# Binding a strand edge and a helix on a DUF3515 protein

An exposed β-strand offers backbone groups that need hydrogen-bond partners, while nonpolar side chains beside it favor shelter from water. A binder must reconcile both at this site on the DUF3515 domain-containing protein from Intrasporangiaceae. The starting design is a 94-residue minibinder.

Target sequence: MLSACTHAPEVALAPQASAPVCASAAWPASVSGNTRAATQPEDPSVAAWGDPAIIARCGMDPLAPTTQDCVTVDGVDWVVRPLSDGSAATTYGRDPAIEVLAPGTYGAVPLLLPAFTAVARSLPANGRHCS

Starting binder: QKTIKFSNIDAEEFKKLLKEGILEFLKEEGEEIDEEYLEKKLKEKVKFVEEYKNTKNPTYNPFKLPLKSGNELDVIVKVKKGNIEVFLFLHGKQ

Modelled complex:
């Protein structure tokens, strides 16, 4: 408890973090009731919410076709994969893509994704869709 | 938060039971909604359920319902084949 907030999460910038669409990403003020949190480094292409942090990165390279689970949230396609301590969701069919990482304490990651619809729809579509 | 599950349900029964479930949840939380507005909004969602009943991939379809207090109810309708799960979240209440 006393050491719960010792450091802002460290976030590696995505390969296309400097793309204009990522520089102007309109990240939501809150995600699932959690307010914005600082990141290391601070950059327009990254955002975080809550503690433990939900972390988003704009500028990911587009996903190749994959066997990972594909879901549609608010008309935006995402590929979801499990992590050891949570889940990741990456937009499918967008270039650049955004990736959302969520600790397992927040429940099923697709339930967090509606907050990201506006940013995701700002990303150029590449014609691929969940099949 | 509340989750409501349905299987193999027709559109009219879905609308009816979802309306009842939302009103029950809101009453438990001390909130009120314009029931004519709720009825109209849920009628829109009936068509959505029919469109997605045969999809392979899960779909999550969010919408917000303004409440008389000025708060919002967040609703997410998950559809996968013939199964429906509805997730209800009060904005600012966890």
């Amino acid at each position: 408890m006393l050491s719960a907030c010792t450091h802002a999460p460290e976030v590696a910038l995505a390969p296309q973090a400097s793309a204009p669409v990522c520089a102007s990403a309109a990240w939501p003020a809150s995600v699932s009731g959690n307010t914005r949190a600082a990141t290391q480094p601070e950059d327009p292409s990254v955002a975080a919410w809550g503690d433990p942090a939900i972390i988003a990165r704009c500028g990911m390279d587009p996903l190749a076709p994959t066997t990972q689970d594909c879901v549609t949230v608010d008309g935006v396609d995402w590929v979801v994969r499990p992590l050891s301590d949570g889940s990741a969701a990456t937009t499918y069919g967008r270039d650049p893509a955004i990736e959302v990482l969520a600790p397992g304490t927040y429940g099923a990651v697709p339930l967090l994704l509606p907050a990201f619809t506006a940013v995701a729809r700002s990303l150029p579509a590449n014609g691929r869709h969940c099949s | 938060q509340k989750t409501i599950k349905f299987s193999n349900i027709d559109a009219e029964e879905f609308k009816k039971l979802l309306k009842e479930g939302i009103l029950e949840f809101l009453k438990e939380e001390g909130e009120e909604i314009d029931e004519e507005y709720l009825e109209k909004k849920l009628k829109e969602k009936v068509k959505f359920v029919e469109e997605y009943k045969n999809t392979k991939n899960p779909t999550y379809n969010p919408f917000k319902l303004p409440l008389k207090s000025g708060n919002e109810l967040d609703v997410i309708v998950k559809v996968k084949k013939g199964n429906i799960e509805v997730f209800l979240f009060l904005h600012g209440k966890q």

Every structure and binding effect here is computed rather than measured.

The target presents a strand (Cys70, Val71, Thr72, Val73), a helical patch (Pro110, Leu111, Pro114) and loop residues (Ser32, Gly33, Asp74, Cys130, Ser131). Initially, binder residues 57 to 62 run along the strand and past Asp74, while the binder's Ile76, Phe87 and Phe89 meet Leu111. All changes are in the binder, and each variant is built from and compared with the current lead, at first the starting design.

## The paired strands and their flanking loops

What follows from Pro58→Leu/Tyr60→Arg, in the binder's second strand and the loop before it?

Result: Predicted binding is much weaker. In the lead, both residues touch target Val71 and make backbone hydrogen bonds to Thr72, and Tyr60 also reaches Val73, Asp74, Pro110 and Leu111. The variant cannot be placed reliably. Charged arginine probably suits this largely nonpolar surface poorly, though leucine may share the blame.

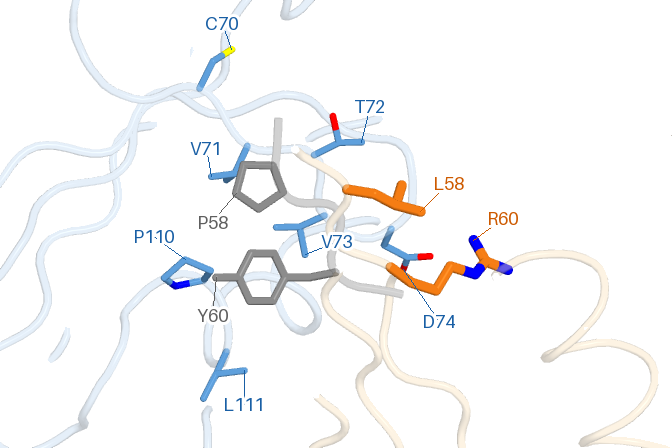
Tyr60→Arg/Pro58→Leu is overlaid on the earlier pose, with old side chains gray, new ones orange and target residues, including Val71, Val73 and Leu111, blue. In every panel, a dashed line is a polar contact in that particular model; only those that persist from model to model count as bonds in the text.

How does Asn57→Asp/Thr59→Val/Ile76→Met, which extends to the third strand, compare?

Result: The variant is predicted to bind far more weakly. Asp57 keeps the hydrogen bond to target Ser131, Val59 settles against Thr72, and Met76 reaches Pro114 as well as Leu111. However, binder Tyr60 loses Leu111, so the longer methionine may disturb packing at the helix.

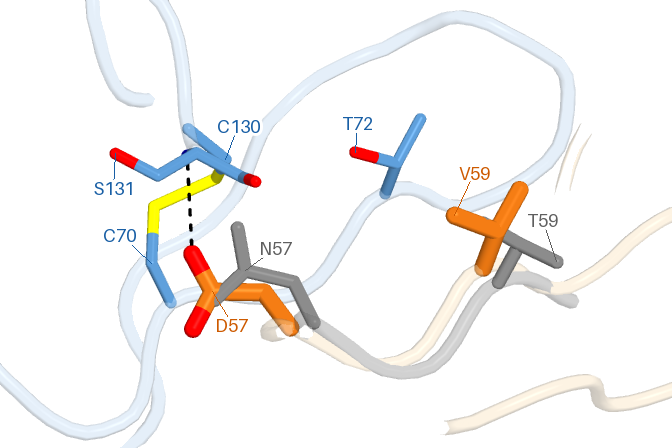
Asn57→Asp/Thr59→Val is shown with target Cys70, Thr72, Cys130 and Ser131.

What about Asn57→His/Pro58→Ala/Ile76→Val?

Result: Predicted binding is about the same, and the lead stays. His57 trades target Cys70 and Ser131 for Val71, Cys130 and a hydrogen bond to Thr72, which binder Thr59 now also rests against. Ala58 keeps its backbone bond but loses Val71, while Val76 still meets Leu111. Gains and losses may cancel.

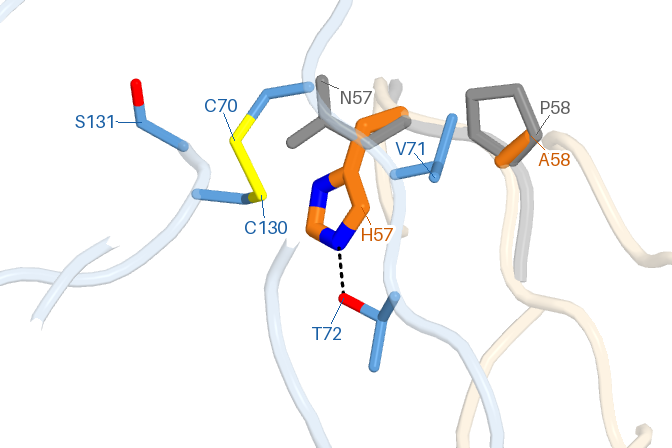
Asn57→His/Pro58→Ala appears beside target Cys70, Val71, Thr72 and Cys130.

What happens with Pro62→Ser/His91→Phe, in the second strand and a loop near the binder's end?

Result: Predicted binding is stronger, and this becomes the current lead. Pro62 simply rested on target Asp74 and Pro114. Serine, with the backbone NH and hydroxyl that proline lacks, keeps Pro114 and hydrogen-bonds to Asp74 through backbone and side chain. Binder Asn61 also bonds to that aspartate. Phe91 covers target Ser32 and Gly33, where histidine had no lasting contact. Either change could account for the gain.

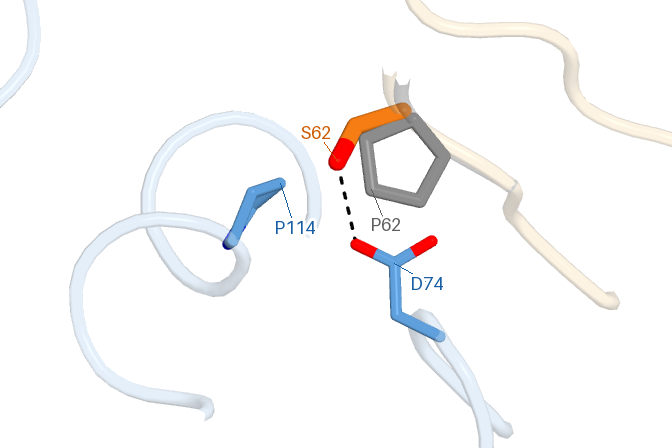
Pro62→Ser is shown with target Asp74 and Pro114.

How does Tyr60→His/Ile76→Met/Phe91→Lys fare?

Result: Much weaker binding is predicted. His60 preserves the backbone pairing and adds a bond to target Thr72, but loses Leu111. Lys91 leaves Ser32 and Gly33. Met76 spreads across Pro110, Leu111 and Pro114, apparently without making up for the lost aromatic packing.

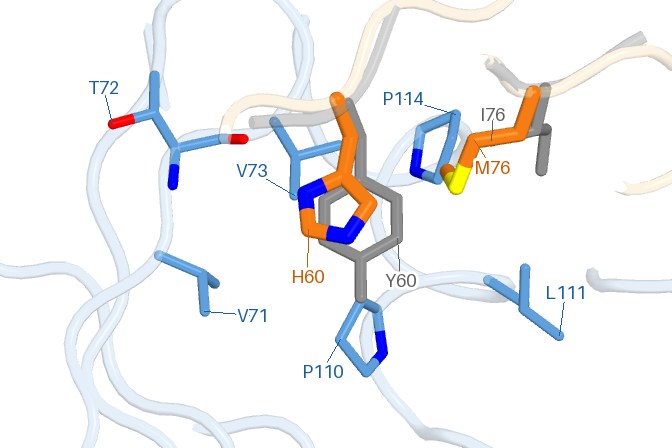
Tyr60→His/Ile76→Met appears with target Val71, Val73, Pro110, Leu111 and Pro114.

What is the effect of Asn57→His/Asn61→Gly/Lys81→Asn?

Result: The variant has stronger predicted binding, and all three changes carry forward. Where Asn57 touched only target Cys70, His57 adds Val71, Cys130 and a hydrogen bond to Thr72. Gly61 gives up the bond to target Asp74, and loop position 81 stays clear of the interface. Histidine is a plausible contributor, but its earlier appearance with Ala58 and Val76 brought no net gain, so context seems to matter.

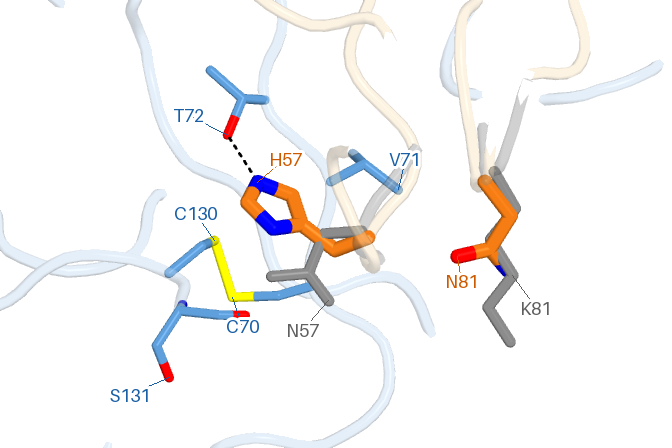
Asn57→His/Lys81→Asn is shown with target Cys70, Val71, Thr72 and Cys130.

## The binder's sheet and the rim of the site

Where does Thr59→Val/Phe87→Leu/Phe91→Ala leave the design?

Result: Predicted binding becomes far weaker. Val59 still meets target Thr72, and Leu87, in the fourth strand, still meets Leu111. The visible loss is at Ser32 and Gly33, which alanine is probably too short to cover, although the other changes may also cost something.

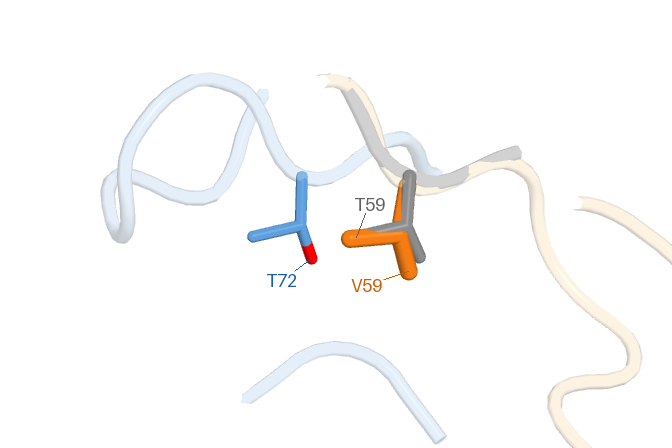
Thr59→Val is drawn beside target Thr72.

What comes of Lys19→Arg/Asp74→Gln, in the binder's first helix and third strand?

Result: Predicted binding is essentially unchanged, and neither change is kept. Position 19 has no lasting target contact with either side chain. The binder's own Asp74 has none either, and glutamine there only grazes target Pro114, which fits a peripheral role.

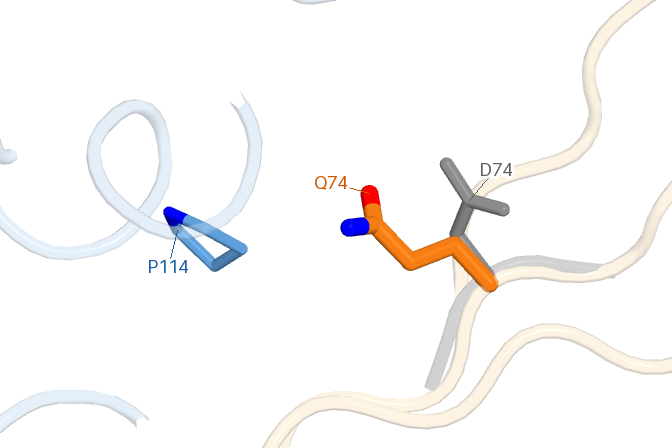
The binder's Asp74→Gln is drawn with target Pro114.

How does the design respond to Pro58→Phe/Ser62→Thr/Phe91→Leu?

Result: Binding is predicted to be much weaker. Thr62 retains serine's hydrogen bonds to target Asp74. Phe58 keeps its backbone bond but loses Val71, and Leu91 loses Ser32 and Gly33, making lost packing the likelier cause.

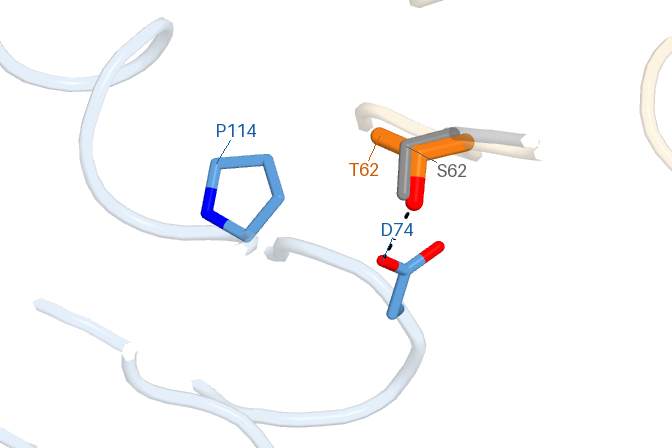
Ser62→Thr appears with target Asp74 and Pro114.

What does His57→Asn/Phe89→Val/Phe91→Ser do?

Result: It gives weaker predicted binding. Asn57 holds the hydrogen bond to target Thr72 but lacks histidine's packing against Cys70, Val71 and Cys130. Val89, in the fourth strand, loses a faint touch on Leu111, and Ser91 leaves Ser32 and Gly33. All three smaller side chains may contribute.

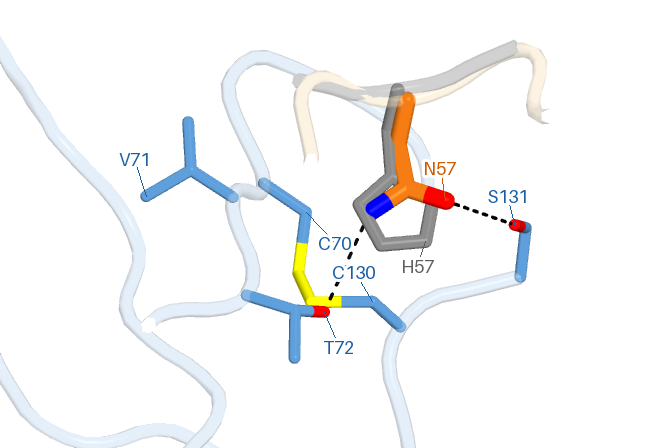
His57→Asn is shown with target Cys70, Val71, Thr72 and Cys130.

And Tyr60→Asn/Gly61→Arg/Phe89→Tyr?

Result: Predicted binding is far weaker. No dependable bound arrangement emerges, so the new contacts are unknown. In the lead, Gly61 and Phe89 only brush the target, whereas Tyr60 spans its strand and helix. Losing that ring is the most plausible explanation.

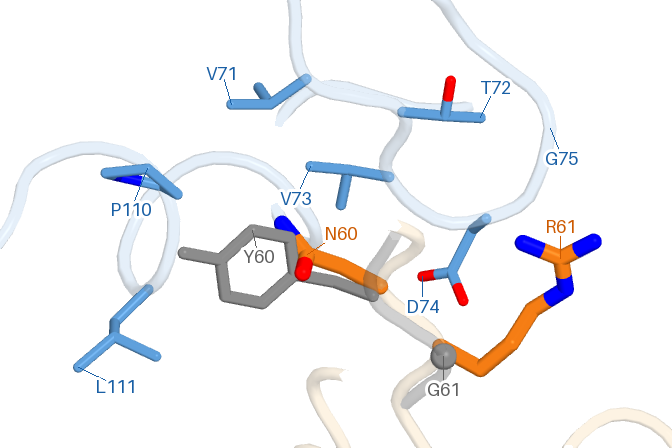
Tyr60→Asn/Gly61→Arg is overlaid on the earlier pose near target Val71, Val73, Asp74 and Leu111.

## The face opposite the target helix

How does Ile76→Thr/Phe87→Tyr/Phe91→Leu compare with the current lead?

Result: Weaker binding is predicted. Ile76 touches both target Leu111 and Pro114 in this lead, but the smaller, more polar threonine reaches only Leu111. Tyr87 keeps Leu111, while Leu91 holds Ser32 and loses Gly33. Thinner coverage of both patches may explain the decline.

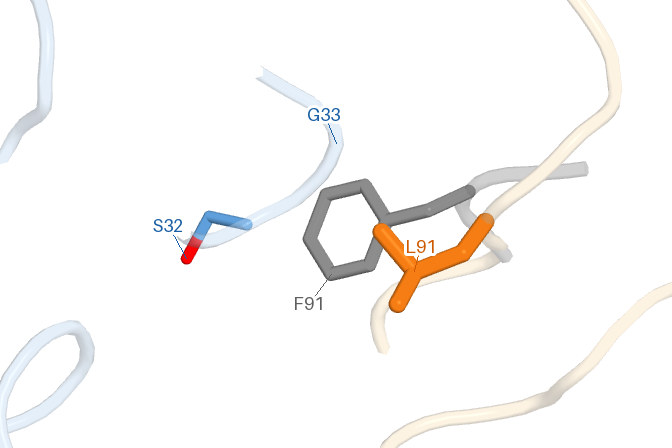
Phe91→Leu is drawn with target Ser32 and Gly33.

What follows from Gly61→Trp/Phe87→His/Phe89→Leu?

Result: Predicted binding is weaker. Despite its bulk, Trp61 only skims target Asp74, as glycine did. His87 stays against Leu111, and Leu89 loses its marginal contact there. These small shifts explain little, although polar histidine may be a poorer partner for leucine than phenylalanine is.

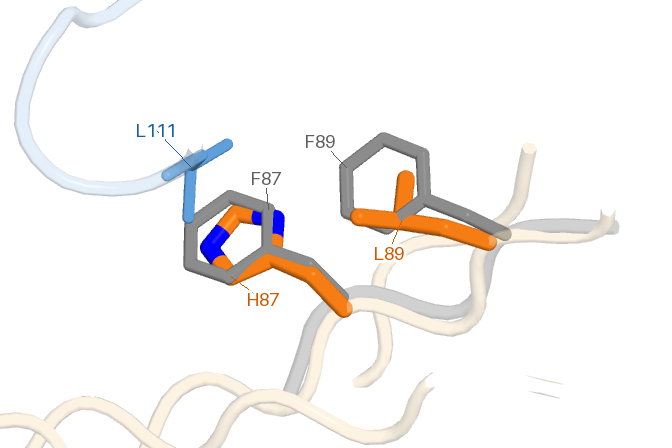
Phe87→His/Phe89→Leu appears beside target Leu111.

What happens with Pro58→Ile/Phe89→Asp?

Result: This pair weakens predicted binding. Ile58 preserves proline's contacts with target Val71 and Thr72, but neighboring binder His57 loses Cys70. Asp89 no longer brushes Leu111. Proline may help shape the loop, and a charge near the nonpolar patch could also be costly.

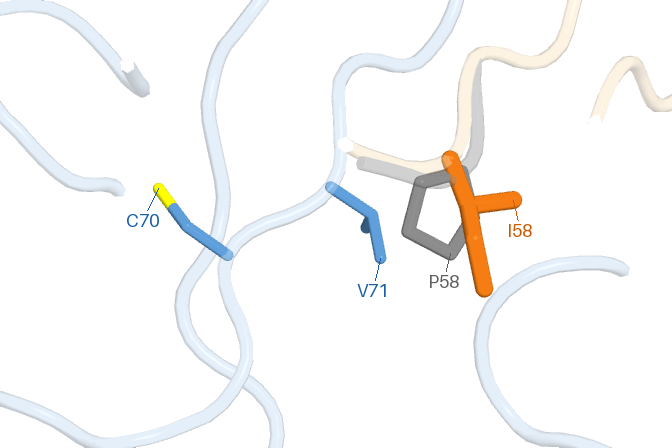
Pro58→Ile is shown with target Cys70 and Val71.

## Between the target strand and helix

How does Pro58→Tyr/Tyr60→Phe/Phe91→Asp fare?

Result: The prediction is much weaker binding. The variant has no trustworthy placement from which to read contacts. It alters residues that met target Val71, the helix and the Ser32 loop all at once, so the loss cannot be assigned to removing Tyr60's hydroxyl.

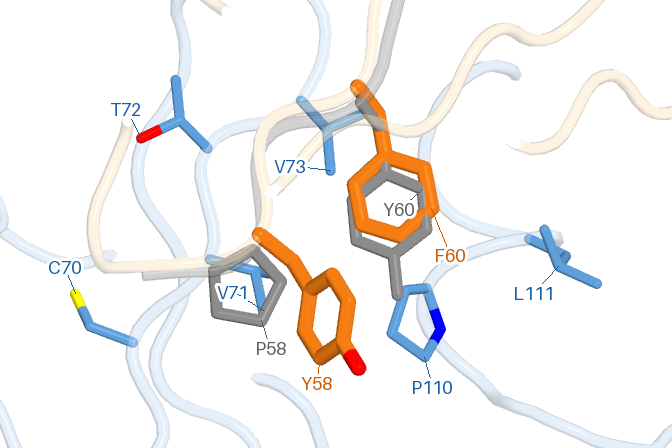
Tyr60→Phe/Pro58→Tyr appears with target Val71, Val73, Pro110 and Leu111.

What is the effect of His57→Asn/Ile76→Phe?

Result: Predicted binding weakens sharply. Asn57 again keeps only its bond to target Thr72. Phe76 still touches Leu111 and Pro114, and binder Phe89 now rests on Leu111, but Tyr60 loses target Val71 and Phe91 loses Gly33. The larger ring at 76 may nudge the binder out of position.

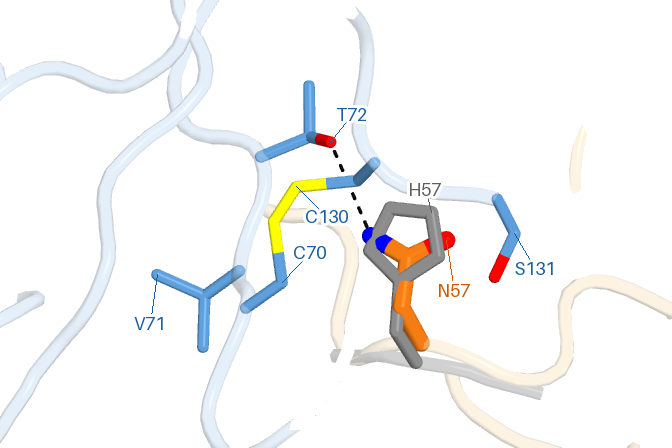
His57→Asn is drawn beside target Cys70, Val71, Thr72 and Cys130.

What about His57→Ile/Tyr60→Phe/Phe89→Leu?

Result: Far weaker binding is predicted. The complex is too uncertain to interpret. Isoleucine cannot make histidine's side-chain hydrogen bond to target Thr72. Both variants carrying Phe60 fare badly, which hints that tyrosine's hydroxyl matters, but neither isolates it, and Tyr60's modelled hydrogen bonds use its backbone.

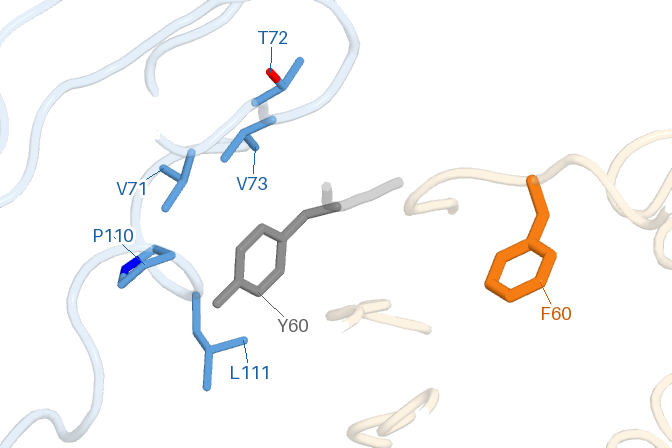
Tyr60→Phe is overlaid on the earlier pose near target Val71, Val73, Pro110 and Leu111.

How does the design respond to Ser62→Leu/Ile76→Gln/Phe91→Tyr?

Result: Predicted binding is much weaker. Leu62 keeps target Pro114 and the backbone bond to Asp74 but loses the side-chain bond. Gln76 retains Leu111 without Pro114, and Tyr91 only grazes Ser32 and Gly33. These separate losses probably add up.

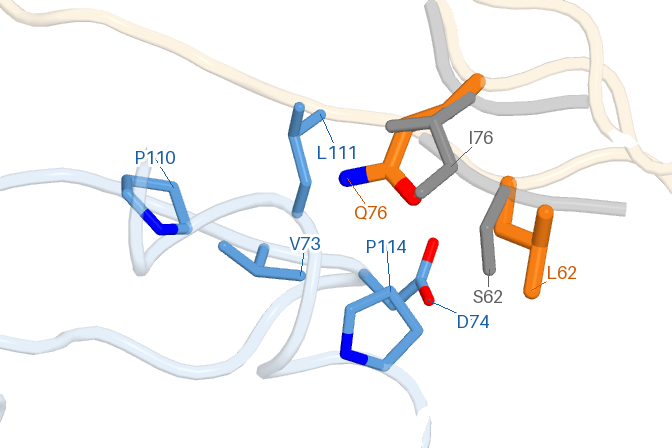
Ser62→Leu/Ile76→Gln is shown with target Asp74, Leu111 and Pro114.

## The whole interface

The best design, with stronger predicted binding than the start and a confidently modelled interface, carries Asn57→His/Asn61→Gly/Pro62→Ser/Lys81→Asn/His91→Phe.

Final binder: QKTIKFSNIDAEEFKKLLKEGILEFLKEEGEEIDEEYLEKKLKEKVKFVEEYKNTKHPTYGSFKLPLKSGNELDVIVKVKNGNIEVFLFLFGKQ

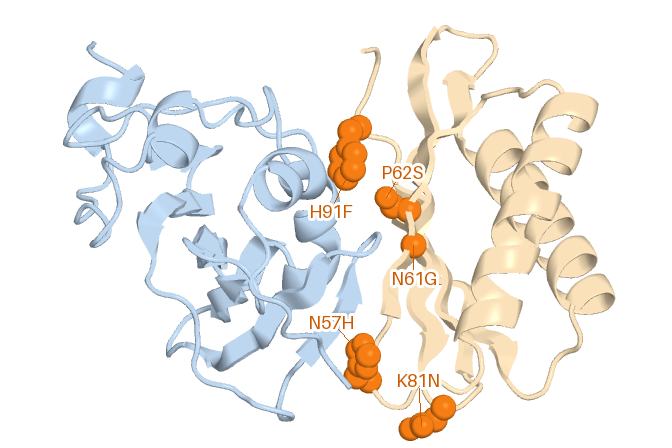
The final complex shows the target in pale blue and the binder in pale orange, with side chains that differ from the start as orange spheres.

Because every variant combines changes, preferences at single positions remain inferences. Along the target strand, the predictions favor backbone pairing through binder Pro58 and Tyr60, with the tyrosine ring bridging the target's valines and helix. At one end, they favor histidine at 57, which both packs near the target cysteines and bonds to Thr72. At the other, they favor a small hydrogen-bond donor, serine, at 62 facing target Asp74.

Over the target helix, the predictions favor a compact, branched, nonpolar side chain at binder position 76 and phenylalanine at 87. Phenylalanine at 91 suits target Ser32 and Gly33. Binder positions 19, 61, 74, 81 and 89 offer little direct contact in the final design.

The predictions argue against replacing Tyr60 or Phe91, putting bulky residues at 58, placing long, aromatic or polar side chains at 76, and bringing charge near target Leu111. They favor added contacts that leave the existing strand pairing and nonpolar packing intact.